Researcher: A tryptophan near the end of the chain marks one edge of this site on paraquat-inducible protein B, from the Pseudomonas syringae group.

The target sequence is: MVFVARIQNHGGWTAVNQFKMTGADMFIHMDRREPRSKGDFVGDKFHLSVAPRHVASAFDAIGKLLQADDSPVDKWKVTDMSCVHTYSPAQHARVTQGAQFTLYAKPDRADNTYSPEYMGKMRGMISSIERELHAAGVAQSNHRPESDVAPGHWAYASYRNEHRSERAGSSSQANELEREPFFQLVSFPDVAASPVKSGASSRSLMPPPWTR

The starting minibinder is: DDDDDDETREERRARYERQRIPRYLKLAIDLLEEAVKAQEEAGGGGGISPEALQYLLEAILNMISLIEIPNE

Modelled complex:
Amino acid sequence: MVFVARIQNHGGWTAVNQFKMTGADMFIHMDRREPRSKGDFVGDKFHLSVAPRHVASAFDAIGKLLQADDSPVDKWKVTDMSCVHTYSPAQHARVTQGAQFTLYAKPDRADNTYSPEYMGKMRGMISSIERELHAAGVAQSNHRPESDVAPGHWAYASYRNEHRSERAGSSSQANELEREPFFQLVSFPDVAASPVKSGASSRSLMPPPWTR
Amino acid sequence: DDDDDDETREERRARYERQRIPRYLKLAIDLLEEAVKAQEEAGGGGGISPEALQYLLEAILNMISLIEIPNE
Repeated sequence: MVFVARIQNHGGWTAVNQFKMTGADMFIHMDRREPRSKGDFVGDKFHLSVAPRHVASAFDAIGKLLQADDSPVDKWKVTDMSCVHTYSPAQHARVTQGAQFTLYAKPDRADNTYSPEYMGKMRGMISSIERELHAAGVAQSNHRPESDVAPGHWAYASYRNEHRSERAGSSSQANELEREPFFQLVSFPDVAASPVKSGASSRSLMPPPWTR
Repeated sequence: DDDDDDETREERRARYERQRIPRYLKLAIDLLEEAVKAQEEAGGGGGISPEALQYLLEAILNMISLIEIPNE
């Protein structure tokens, strides 16, 4: 087993080594050593939900994205599926069945505002994750977190703002989260998705969402 | 979910609610500036797509609705 070893060796981790890995509370935590976001956490986060048997396969498909130099995500975690803890069955079910990956968004500016560039990078990251998990044949989970919202075109990702929501969820909470501008900008569908051409995006990995 | 040792959950939510309005107003202004710049660089004919423009306007309207005062 060794989900820890898989993370450490995947995609040349040692050669890139941007993230500090820490085991705690059933999770493997990954924190970028030199954070790129300069603001404080304001509650925005995403979960990735996959069939429990596919958590390792999901990491194989997207680990390079999460660890890439251009990733907008300074902090993320994944459930260590090898842990046999004394947690209640309900606690186990949440983090092993549906909330296996957590990606934290944090304002890139010191005044706690998001830039358009950051929003575009985050949208591109979620879109790429969705695409890579699908291409790898990763099965969806039947247990997305009740606390989260997702548009119809996301098969794996879901969103909540931790400061505006409870784990139990509610229809009122879902309505508030769906109207959150952060969520709307990140989840904006790419209905006119064209092949990436050698044009304006050749030096930019993730162009702003409104320019497509 | 993490708790802030310096604040209760209610205080953290209240601080978030106060801070989100100016945060989203600035993002809306920045997005409008990016859209104008993109339109100018494309020569006015092939800039932002209609679908992207529609979603941008909806997001900006949602941000504005967070700060609106009730109508007379």

Modeller: All structures and binding effects here are computed predictions, not experimental findings. Binder helix 1 lies against target H163 and R164, helix 2 spans target T113, P116 and L185, and helix 3 reaches target Q184 and F188.

Researcher: Does E17K/E34D/I48V give better affinity than the starting sequence?

Modeller: No, far poorer predicted affinity, with no reliable pose. Binder E17 forms a salt bridge with target R164, so lysine may introduce repulsion. However, E34D also shortens a side chain resting on target P116, and the effects cannot be separated. Binder I48 has no steady contact.

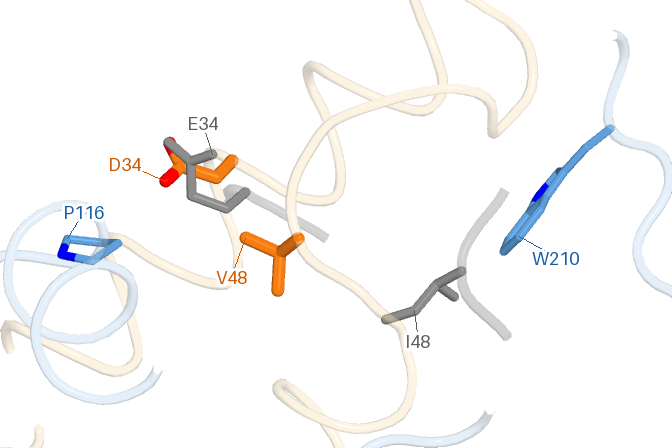
E34D/I48V with target P116 and W210, showing old side chains in gray, new ones in orange and target residues in blue. Here and below, any dashes link polar atoms that lie close in one sampled model; the description keeps to bonds found in a majority of the models.

Researcher: Which direction does binding move with R20G/L27V?

Modeller: Sharply downward in the prediction, and the placement becomes uncertain. Binder loop residue R20 pairs with target E180, while L27 in helix 2 nestles against target P116, M119 and L185. Glycine may loosen the loop, and valine may fall short of that hydrophobic patch.

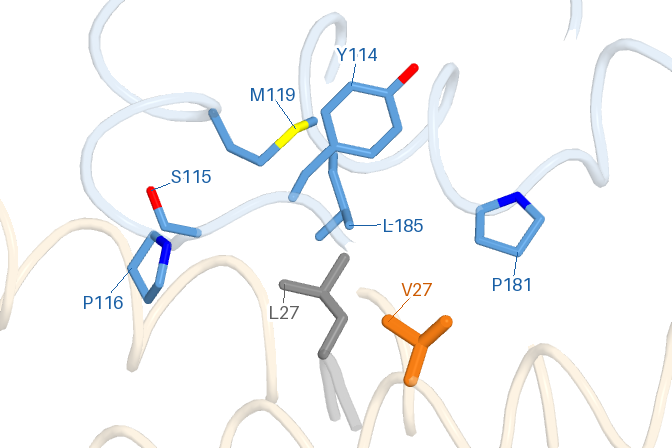
L27V with target P116, M119 and L185.

Researcher: I'm considering ordering Y16W/R20P. Does it bind better or worse?

Modeller: Far worse; predicted binding drops, leaving no dependable pose. Binder Y16 in helix 1 touches target V42, H163 and R164 and hydrogen-bonds to target E180. Tryptophan may crowd that space, while proline may distort the nearby loop.

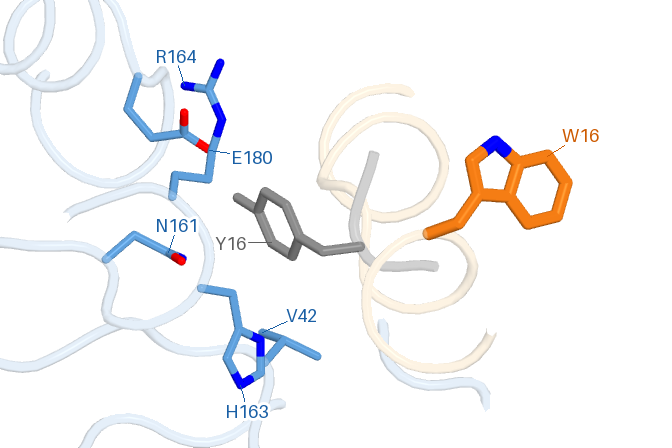
Y16W laid onto the earlier pose, with target V42, H163, R164 and E180.

Researcher: Would Y24K/A52Y give me a better binder?

Modeller: No, a far worse one is predicted, with no trustworthy placement. Binder Y24 lies against target E180, P181 and F182, combining ring packing with hydrogen bonds, which lysine probably cannot reproduce. Binder A52 only grazes target P209, but tyrosine adds considerable bulk there.

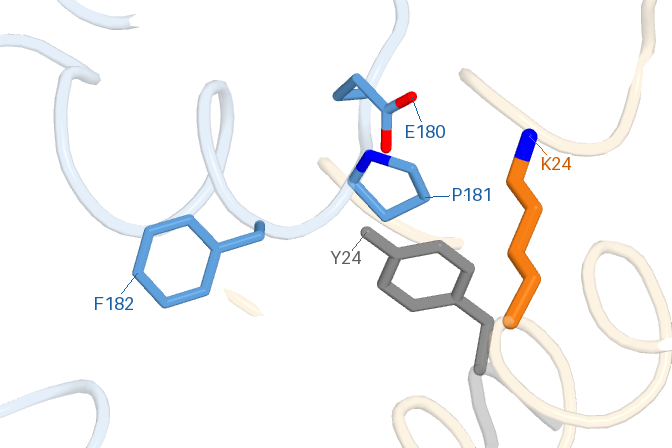
Y24K with target E180, P181 and F182.

Researcher: Is R23W/A52E/Y55F a gain or a loss?

Modeller: Seemingly a loss, as modelled. Binder W23 hydrogen-bonds to the target Y114 backbone, F55 adds contact with target L185, and E52 finds no steady partner. As the pose shifts, binder Y24 loses its hydrogen bond to the target F182 backbone, so local gains may cost contacts elsewhere.

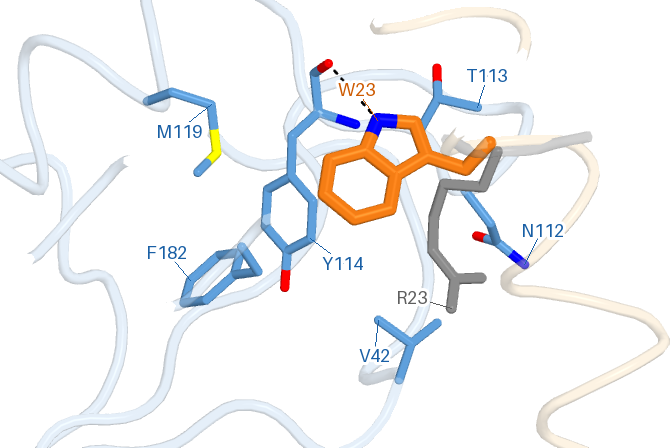
R23W with target T113, Y114 and F182.

Researcher: True or false: Y16F/Q19K would cost some binding.

Modeller: False; it gains predicted binding and becomes the parent sequence. Lacking the hydroxyl, binder F16 loses the bond to target E180 and only brushes target R164, while K19 makes no steady contact. Binder Y24 and L27 now reach target Y114, and binder R23 hydrogen-bonds to the target D111 backbone. The benefit may come from reseating helix 2.

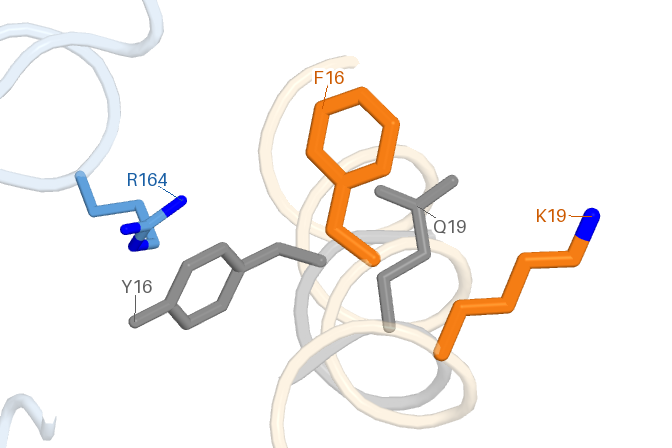
Y16F/Q19K with target R164, the old binder laid onto the new pose.

Researcher: Does R9S/R23Y give better affinity than this parent sequence?

Modeller: No, poorer computed affinity. Binder S9 loses a faint contact with target H163. Binder Y23 stays against target T113, but the hydrogen bond moves from the backbone of target D111 to that of Y114. Flexible arginine may suit this target loop better than a ring does.

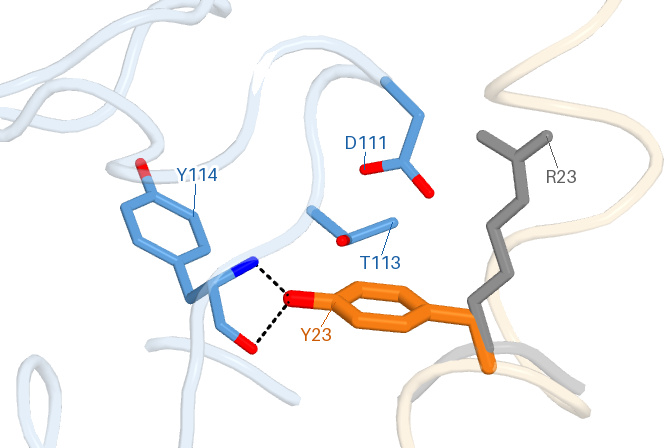
R23Y with target D111, T113 and Y114.

Researcher: Which way does binding move with R20F/E51R?

Modeller: Nowhere; it stays about flat in the prediction, so the parent sequence stands. Binder F20 gives up the salt bridge to target E180 but also escapes the like charge of target R164, perhaps an even trade. Binder R51 picks up target P189.

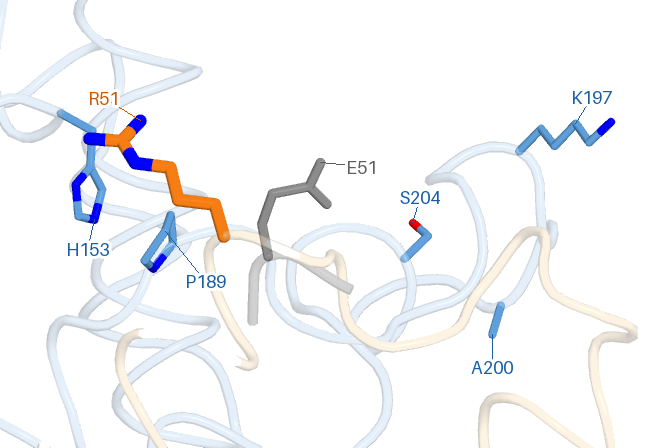
E51R with target P189 and surrounding residues.

Researcher: If I order R23W/Y55F/S65E, does it bind better or worse?

Modeller: Worse; modelled binding drops steeply. Binder E65 gains a salt bridge to target R179, but W23 and F55 lose hydrogen bonds to the backbones of target D111 and M206, respectively. Binder R20 also parts from target E180, and L27 from target Y114. Together, the losses may outweigh the new pairing.

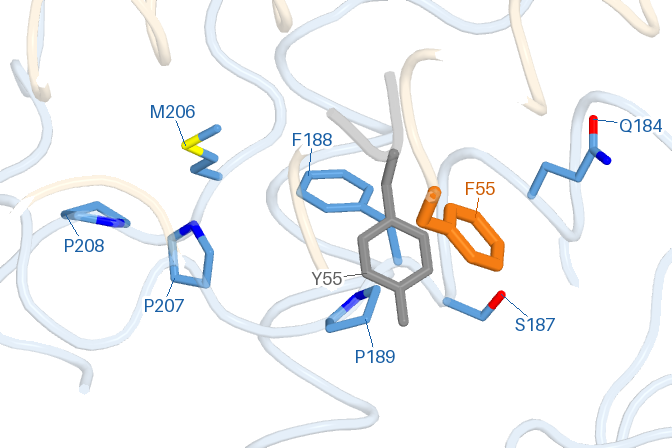
Y55F with target Q184, F188, P189 and M206.

Researcher: Would ordering Y55F/M63I/I69E give me a better binder?

Modeller: Yes, a better predicted binder, and the new parent sequence. In helix 3, binder F55 keeps target F188 and P189 despite losing the hydrogen bond, and I63 keeps target P181. Binder E69 pairs with target R179 where isoleucine had no partner, and binder S65 hydrogen-bonds to that same arginine. Charge pairing may help, though no replacement is isolated.

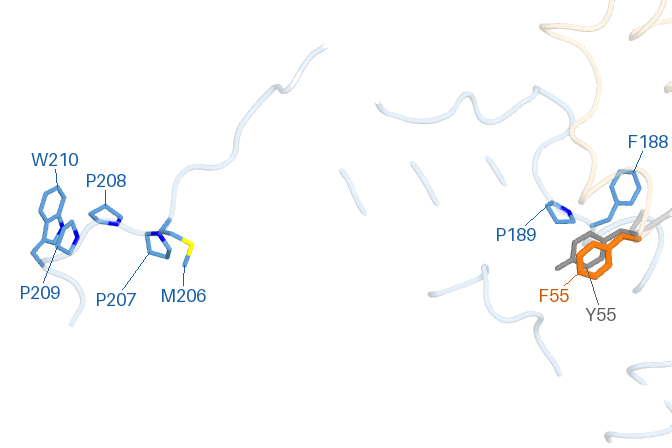
Y55F with target F188, P189, M206 and W210.

Researcher: Is R13S/S65T/E69D a gain or a loss, in your view?

Modeller: Seemingly a large loss, with a different predicted pose. Binder S13 scarcely reaches target H163, where arginine made contact, and neither T65 nor D69 holds target R179. Aspartate retains the charge but may lack the reach.

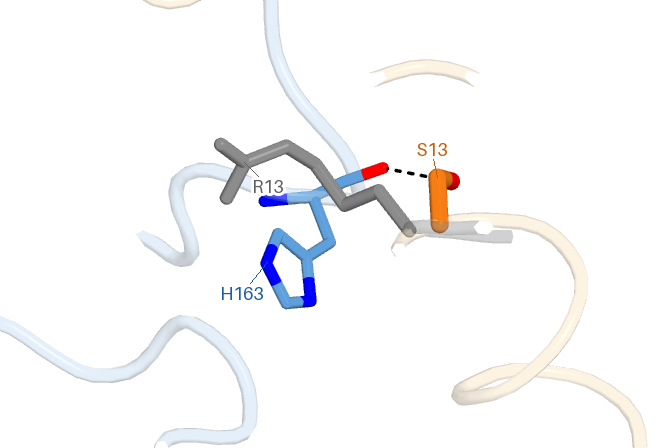
R13S with target H163, the old binder laid onto the new pose.

Researcher: True or false: R23W/D30E would cost some binding.

Modeller: True, predicted binding is lost. Binder E30 touches target P116 just as aspartate does. Binder W23 keeps target T113 but forfeits the hydrogen bond to the target D111 backbone, a plausible contributor.

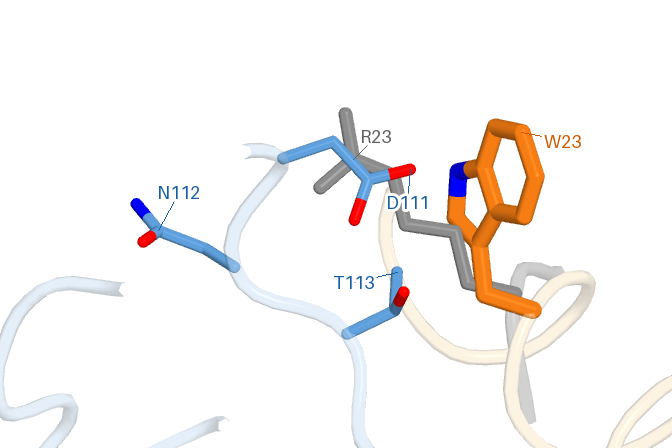
R23W with target D111, N112 and T113.

Researcher: Does E17Y/L31V give better affinity?

Modeller: Yes, better predicted affinity, and this mutant becomes the parent sequence. Binder E17 rests on target R164, whereas Y17 lies against target E180 and P181, donating a hydrogen bond to the carboxylate. Binder V31 retains target P116, M119 and L185 and adds F188. As the pose shifts, binder R9 engages target S172 and Q173. Either replacement could be responsible.

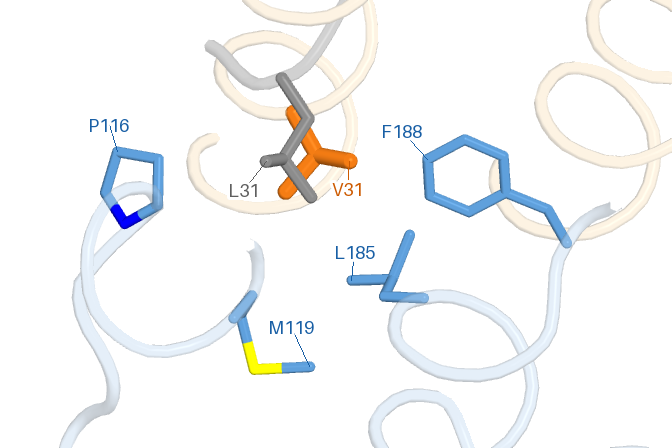
L31V with target P116, M119, L185 and F188.

Researcher: Which direction does binding move with R23W/A52E?

Modeller: Downward, as computed. Binder W23 loses arginine's salt bridge and hydrogen bond with target D111, and binder E52 puts a negative charge beside target D190. Both probably suit these acidic spots poorly.

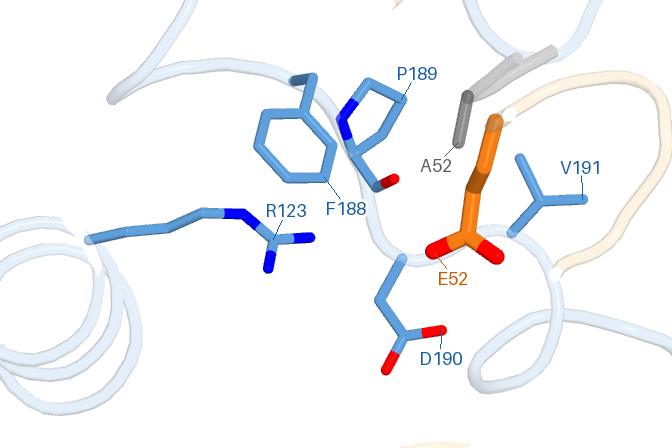
A52E with target P189, D190 and V191.

Researcher: I'm weighing an order for Y17E/R23W. Better or worse?

Modeller: Much worse; expected binding drops. Binder E17 loses tyrosine's hold on target E180 and P181, and W23 again lets go of target D111. The fall is larger than with R23W/A52E, suggesting that the tyrosine matters.

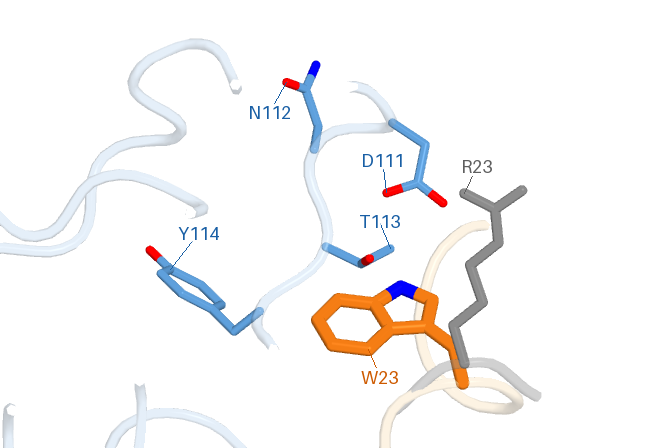
R23W with target D111, T113 and Y114.

Researcher: Would D30E/A59V give me a better binder?

Modeller: No, a far worse one is predicted. Binder E30 keeps target P116, and V59 touches target L185 as well as Q184. However, the pose shifts, separating binder R9 from target S172 and breaking the salt bridge between binder R13 and target E180. Extra bulk may displace the helices, though the local contacts alone don't explain the drop.

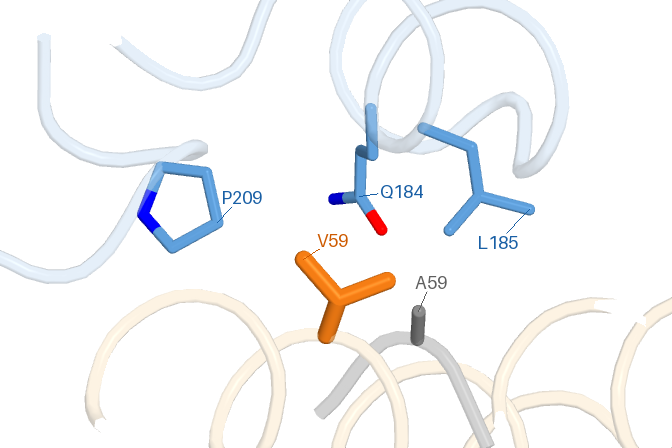
A59V with target Q184, L185 and P209.

Researcher: Which design is best overall?

Modeller: The one carrying Y16F/E17Y/Q19K/L31V/Y55F/M63I/I69E, which is predicted to bind far better than the start, with a confidently modelled interface.

Its sequence is: DDDDDDETREERRARFYRKRIPRYLKLAIDVLEEAVKAQEEAGGGGGISPEALQFLLEAILNIISLIEEPNE

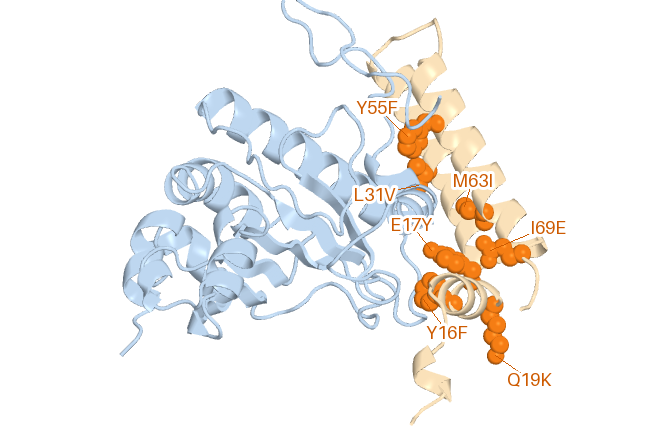
The final complex, with the target pale blue, the binder pale orange and side chains that differ from the start as orange spheres.

Researcher: What does this target want from a binder?

Modeller: The predictions favor a hydrophobic centre with polar edges. Aliphatic binder L27 and V31 cover target P116, M119 and L185. Binder Y24 and I63 meet target P181, and aromatic F55 meets target F188, P189 and W210. At the edges, binder arginines 9, 13 and 23 pair with the target's acidic residues, and binder Y17 offers target E180 a ring and a hydroxyl. The salt bridge from binder E69 is absent in the final pose, so its value is uncertain.

The predictions disfavor mutants with a ring at binder position 23, lysine at 17 or 24, glycine or proline at 20, glutamate at 52, shorter side chains at 13 or 27, or extra bulk at 30 or 59. Each of these comes alongside other replacements, so individual blame remains an inference.